The target is UPF0102 protein A2052_02450, from bacteria.

Target sequence: MDRAAIGKRGEIEAARFLESRGYKVLERNYRSRYGEIDLVARDGHTVVFIEVKTRGSDRFGTPLSSVDAKKQKKILLTSQFYIESNRLFDSDLRFDVVGIQINGGKLAFELVKNAFEATEG

Starting minibinder: MLTERQEELFRRRYEEAKAILEARGLDTDNLRLEDDPRFSDGTISFGLSGVKFPDGKARETTFAFPEE

Predicted structure:
Amino acid sequence: MDRAAIGKRGEIEAARFLESRGYKVLERNYRSRYGEIDLVARDGHTVVFIEVKTRGSDRFGTPLSSVDAKKQKKILLTSQFYIESNRLFDSDLRFDVVGIQINGGKLAFELVKNAFEATEG
Amino acid sequence: MLTERQEELFRRRYEEAKAILEARGLDTDNLRLEDDPRFSDGTISFGLSGVKFPDGKARETTFAFPEE
């Protein structure tokens, strides 16, 4: 299975997990000329942009809240495009991270709400 | 409401989640169970609050593990 297929499987499973936690998934693999966002969802009235990290070992690596600055910038720009395209200027916004650990075909999930902020400060 | 097996599994997975957070250097001194564990579709899940991240902010972290 190539890396794109592994990443796609993880995003499908992350969406299912988030829905079980009361999220309403709005978009999968949202793309813009600035970058891409793995999942867009609602958690109540909050529009949530979600980064999915998939790992294939029983060790958790770097902290899941640790999305590097370049990736954060791409997510922020793409989220602004999403907001403009869908006229969501007055919505509360949040950025979450979902980690998926795969051990022998079994999945474990970790959700960090509000993993980073929209402002670069 | 939990069976003895479910209580034992929850305790093990709770300690595993705490160990994961501590291995990342996160501050778990104020760790609290946010909601009761749920057992559904071969999965145990629970939310933790009070995890202090390196930026000094406390965040909620939800874990879901297979029951096996």

Every structure and binding outcome here is a computational prediction, not a measurement.

The first trial changes the binder's Leu21 to Arg, replacing a residue in the first helix that only grazes target Glu110. In this binder, the substitution is predicted to reduce binding sharply. The variant has no reliable docked position. So faint a contact doesn't explain that, though the leucine may support the binder's own fold.

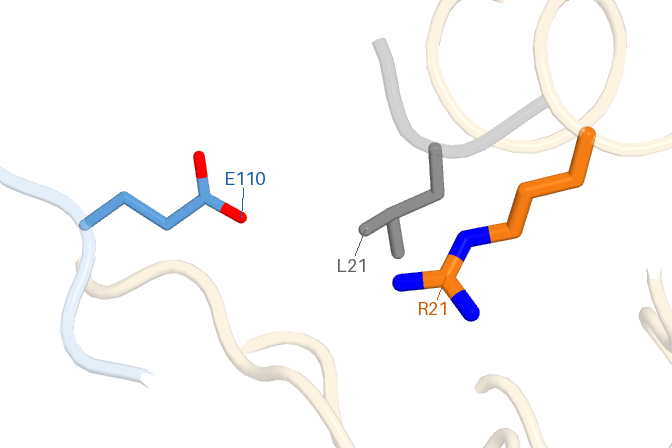
Leu21 to Arg near target Glu110, overlaid on the earlier pose, with the old side chain gray, the new one orange and target residues blue. Dashes in these pictures mark polar contacts in a single prediction; the text goes by what most predictions agree on, which may be fewer bonds.

Next is Phe53 to Gln, in the third strand, where the ring rests against target Ser65 and Val112. The predicted consequence is preserved binding. Gln53 just brushes target Thr62, so the ring looks dispensable here, but the starting design remains the current lead.

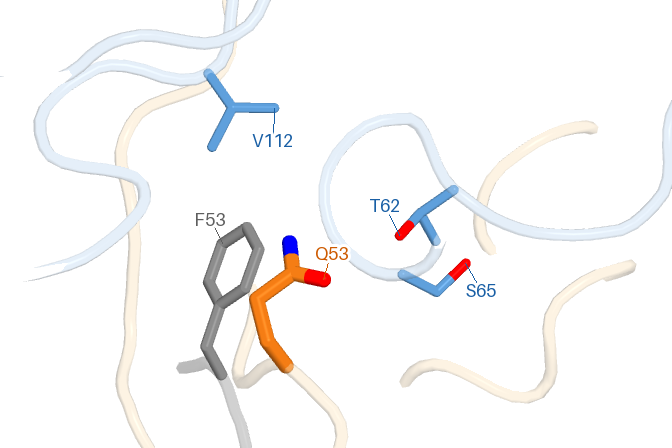
Phe53 to Gln, with target Thr62, Ser65 and Val112.

Arg24 to Leu alters a first-helix residue that lies against target Phe60 and Pro63 and forms a salt bridge with Glu110. The variant is predicted to bind the target far worse, and no dependable complex emerges. Leucine has neither arginine's reach nor its charge, and this site probably needs both.

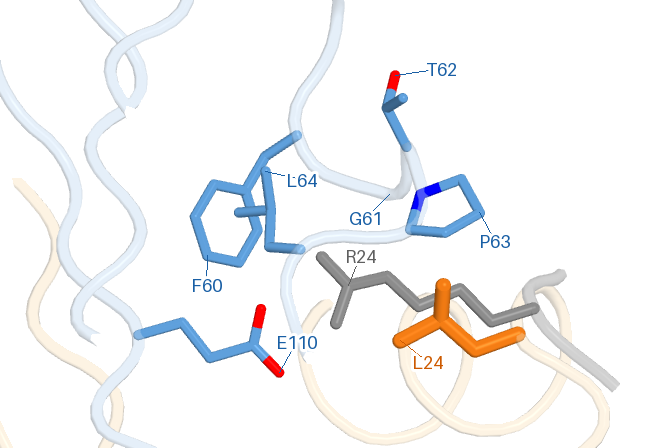
Arg24 to Leu, with target Phe60, Pro63 and Glu110.

The following trial combines Arg24 to Ile with Arg59 to His. Alongside Arg24's contacts, this affects the fourth strand, where Arg59 hydrogen-bonds to the backbone of target Asn114 and leans on Ala115. The pair leaves a much weaker binder in the prediction, again without a trustworthy pose. Losing Arg24 could be enough to account for that, so the histidine's effect is unknown.

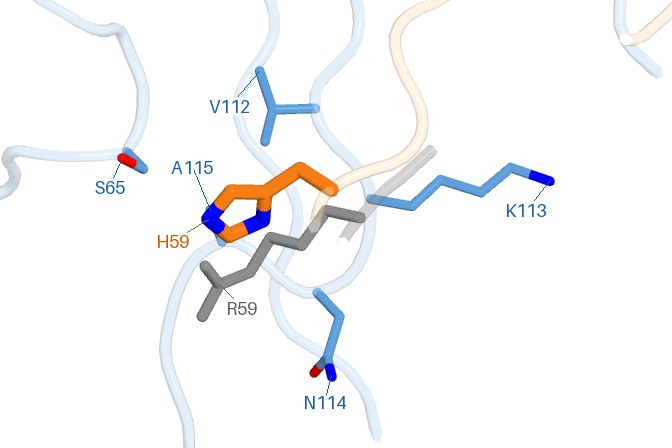
Arg59 to His, with target Val112, Asn114 and Ala115.

Ile20 to Thr comes together with Lys57 to Leu. Ile20, in the first helix, contacts target Phe60, while Lys57, in the fourth strand, pairs with target Glu117. Computationally, the combination appears to compromise binding. Neither new residue holds a contact, and the binder shifts. Its Glu16 and Arg59 find salt bridges to target Lys106 and Glu110, but Phe53 leaves target Val112 and the hydrogen bonds to Lys113 and Asn114 disappear.

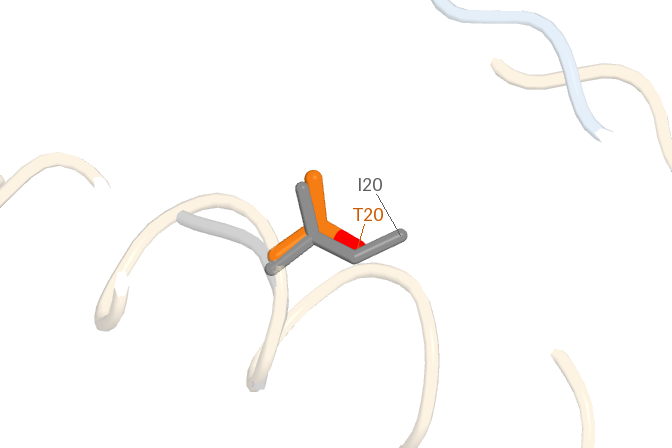
Ile20 to Thr, with the old binder laid onto the new pose and no target residue close enough to draw.

Then Ile20 to Thr is tried alone, at the same contact with target Phe60. In this binder, it makes no real difference to predicted binding and is not kept. Threonine still reaches Phe60. The previous loss therefore probably comes from removing Lys57's salt bridge, or from the two substitutions acting together.

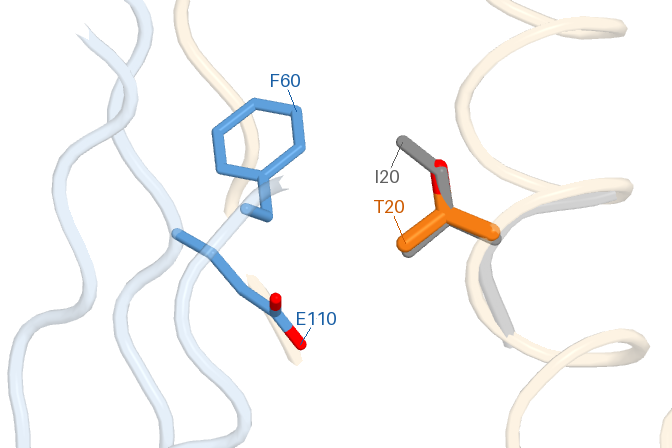
Ile20 to Thr, with target Phe60 and Glu110.

Thr61 to Gly removes a fourth-strand side chain that sits against target Glu110. The computed consequence is weakened binding. Gly61 makes only marginal contact with target Leu111. This strand pairs with the target backbone to backbone, and glycine's flexibility likely suits that less well than a beta-branched residue does.

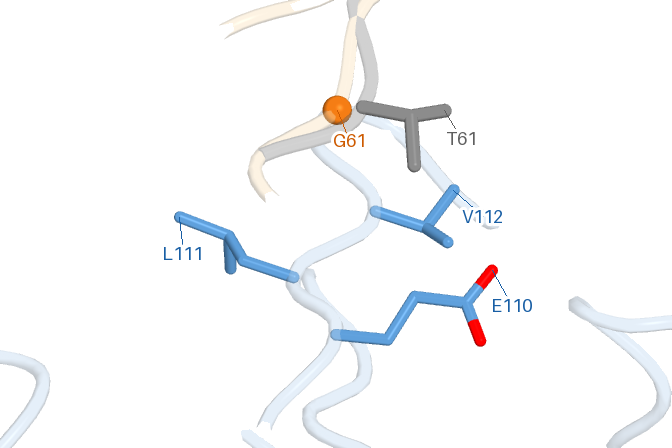
Thr61 to Gly, with target Glu110, Leu111 and Val112.

Thr61 to Val is paired with Phe65 to Tyr, further along the same strand. The threonine contacts target Glu110, and the phenylalanine skims Ala108. This variant is predicted to bind better and becomes the current lead. Val61 settles against target Val112 and Tyr65 against Ala108, although the binder's Asp35 and Thr62 lose hold of target Arg21, and Glu60 loses its backbone bond to target Lys113. Valine keeps the strand-friendly branching and adds nonpolar surface, but the credit can't be divided between the substitutions.

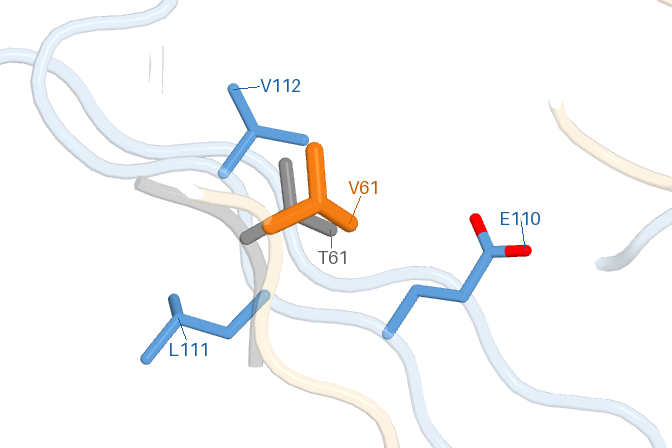
Thr61 to Val, with target Glu110, Leu111 and Val112.

On that background comes Phe53 to Val, replacing the ring that contacts target Val112. It leaves a weaker binder, according to the model. Val53 has no consistent target contact. Since glutamine was tolerated in the starting design, side-chain length may matter more than aromaticity, though the backgrounds differ.

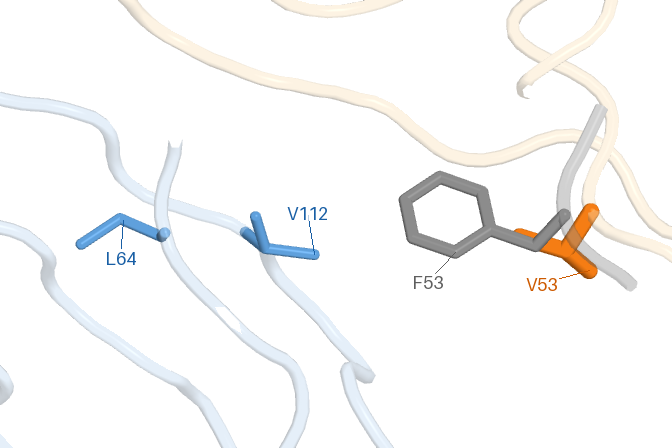
Phe53 to Val, with target Leu64 and Val112.

Arg38 to Val changes a first-strand residue with no lasting target contact in the current lead. In the prediction, it appears to be neutral. Valine stays clear of the target too, and Arg38 is retained.

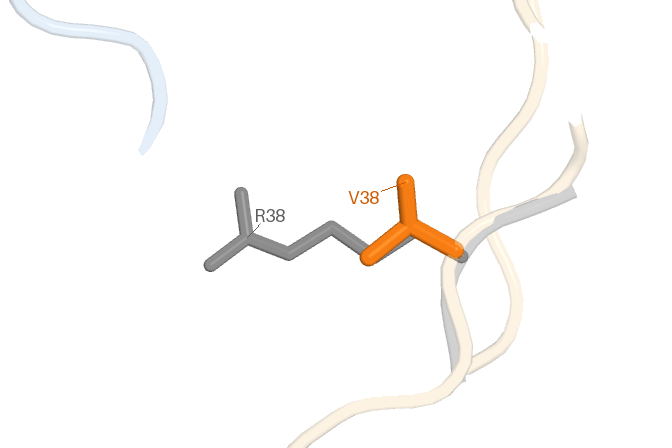
Arg38 to Val, with no target residue near enough to show.

Thr62 to Val acts on the fourth strand, where the binder's threonine currently offers just backbone hydrogen bonding to target Leu111. In this binder, the substitution boosts predicted binding, and the variant takes over as the current lead. Val62 keeps the backbone pairing and nestles against target Phe17, Arg21 and Leu111. Swapping a hydroxyl for a methyl plausibly suits this largely nonpolar patch. The binder's Asp35 regains its salt bridge to target Arg21 and Arg38 reaches the same helix, while the Val61 and Tyr65 contacts fade.

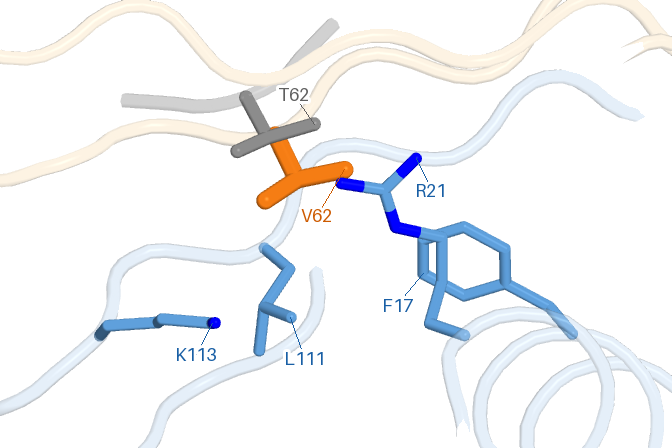
Thr62 to Val, with target Phe17, Arg21 and Leu111.

Arg38 to Val is now tried in the new setting, where the arginine hydrogen-bonds to the backbone of target Ser20 and lies against Arg21 despite their like charges. The expected consequence is preserved binding, and the current lead stands. Val38 scarcely reaches either residue. Relief from repulsion may offset the lost contacts.

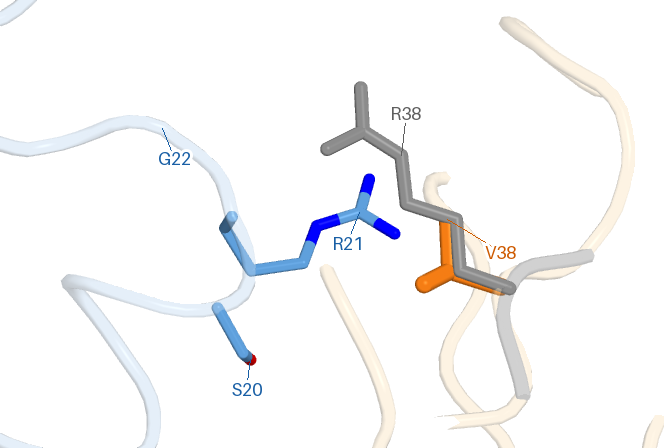
Arg38 to Val, with target Ser20, Arg21 and Gly22.

Ala64 to Tyr enlarges a fourth-strand residue that tucks against target Phe17 and Phe109 and pairs with the Phe109 backbone. The variant is predicted to bind far worse. Tyr64 keeps those contacts and adds target Arg21, but Asp35 loses its salt bridge there, and the binder's Arg24 pulls off target Gly61 and Thr62. The ring is probably too large for the space and disturbs how the binder seats.

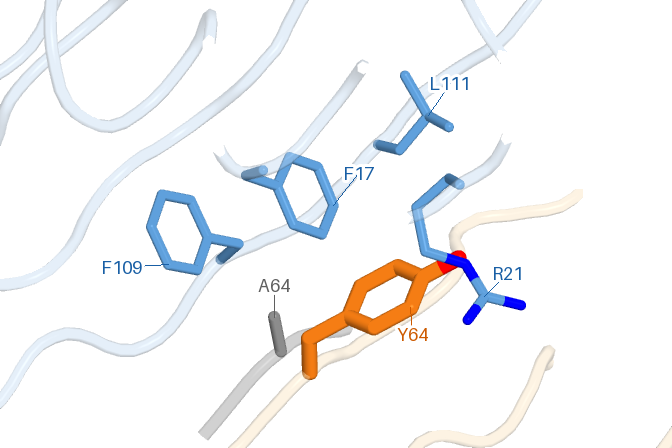
Ala64 to Tyr, with target Phe17, Arg21 and Phe109.

Arg38 to Asp and Val62 to Phe are made together, replacing the contacts with target Ser20 and Arg21 and the valine's fit among Phe17, Arg21 and Leu111. They leave a weaker predicted binder. Asp38 makes no stable contact, even with a positive residue on the nearby helix. Phe62 keeps the backbone pairing and touches target Phe17 and Arg21, but no longer packs against Leu111. The Arg24 and Asp35 contacts lost with Tyr64 go again, which hints at crowding, though neither substitution is isolated.

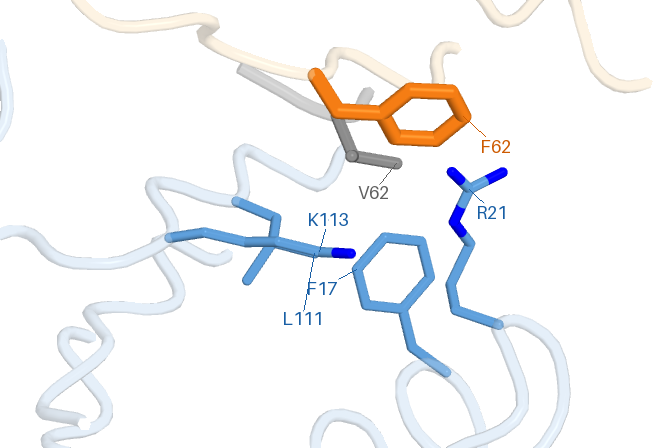
Val62 to Phe, with target Phe17, Arg21 and Leu111.

Arg38 to Leu again exchanges the side chain that meets target Ser20 and Arg21. By the calculation, it appears to be neutral, so it isn't adopted. Leucine only brushes those residues, suggesting that the arginine's contacts bring little net benefit.

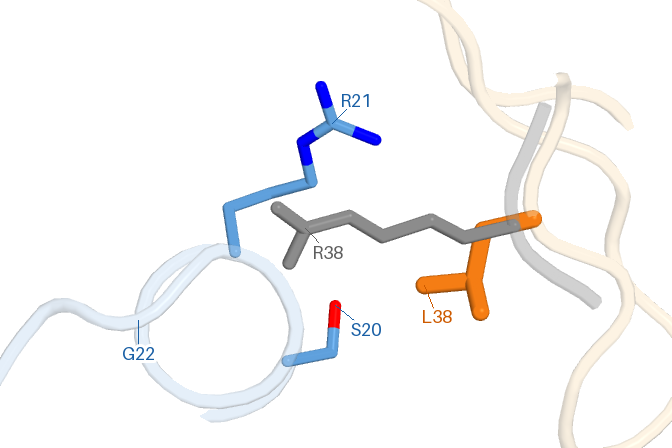
Arg38 to Leu, with target Ser20, Arg21 and Gly22.

Phe10 to Leu changes a first-helix residue that has no regular contact with the target. In this binder, it is predicted to boost binding, giving a new current lead. Leu10 stays off the target as well. Elsewhere, the binder's Asp36 takes over from Asp35 in the salt bridge to target Arg21, and the backbones of Asp36 and Ser45 hydrogen-bond to that arginine. The effect is presumably indirect, perhaps through repacking within the binder.

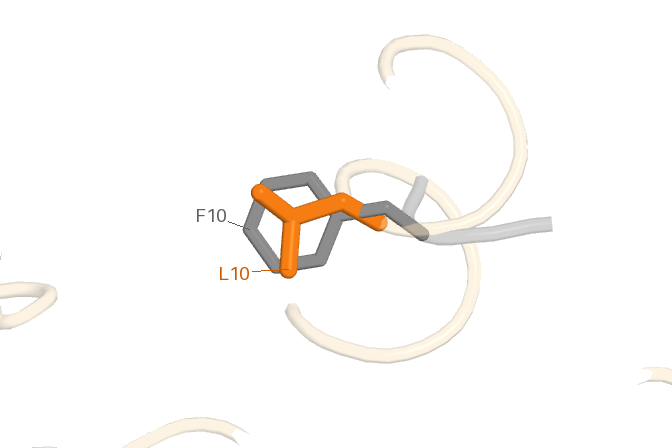
Phe10 to Leu, with no target residue within drawing distance.

Arg38 to Tyr is combined with Arg59 to Phe. Arg38 contacts target Ser20 and Arg21, while Arg59 hydrogen-bonds to the backbones of target Asn114 and Ala115. The predicted consequence is greatly weakened binding. Tyr38 hardly touches the helix, Phe59 rests on target Val112, and the binder's Arg24 loses its grip on target Gly61 and Thr62. Phenylalanine can't donate arginine's hydrogen bonds, making position 59 the likelier cause, but the tyrosine may contribute.

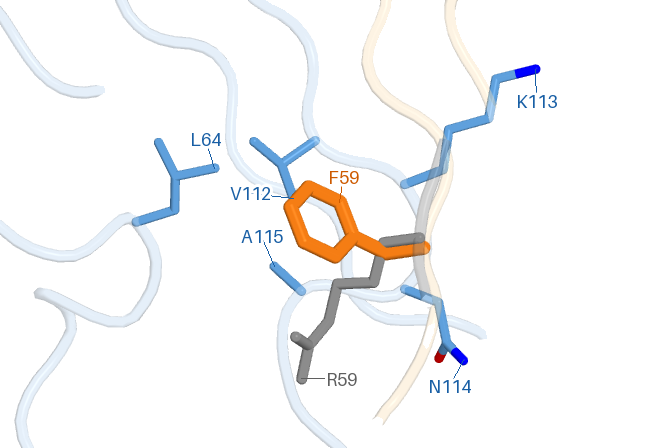
Arg59 to Phe, with target Val112, Asn114 and Ala115.

The best design overall carries Phe10 to Leu, Thr61 to Val, Thr62 to Val and Phe65 to Tyr. It has a confidently modelled interface and is predicted to bind far better than the start.

Final sequence: MLTERQEELLRRRYEEAKAILEARGLDTDNLRLEDDPRFSDGTISFGLSGVKFPDGKAREVVFAYPEE

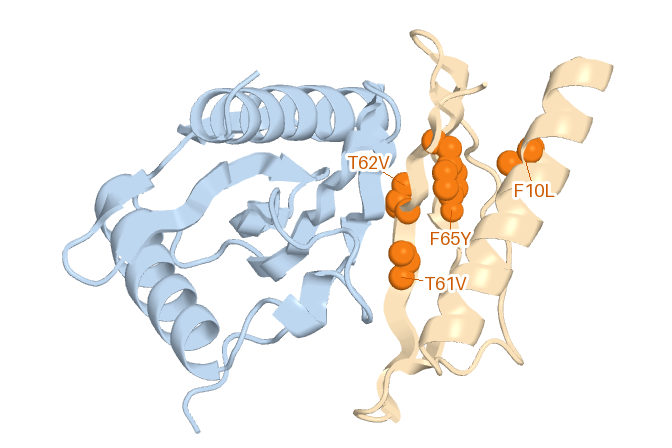
The whole final complex, with the target pale blue, the binder pale orange and the changed side chains as orange spheres.

For this target, the predictions favor a binder strand that pairs through positions 60, 62 and 64 with the backbone of target Lys113, Leu111 and Phe109. Along it, they favor a beta-branched residue at 61, a compact nonpolar one at 62 and a small one at 64, with the last two facing target Phe17. Glycine at 61 and a bulky ring at 64, and probably at 62, are best avoided.

Around that strand, the models favor keeping Arg24 for target Glu110 and the loop around Gly61. With less certainty, they also favor Lys57 for target Glu117, Arg59 for the Asn114 and Ala115 backbone, and a side chain longer than valine at 53. Target Arg21 is well served by an acidic residue and backbone hydrogen bonds. Binder positions 20 and 38 tolerate the single substitutions tried, whereas Leu10 and Leu21 are worth keeping even though they contribute little direct contact.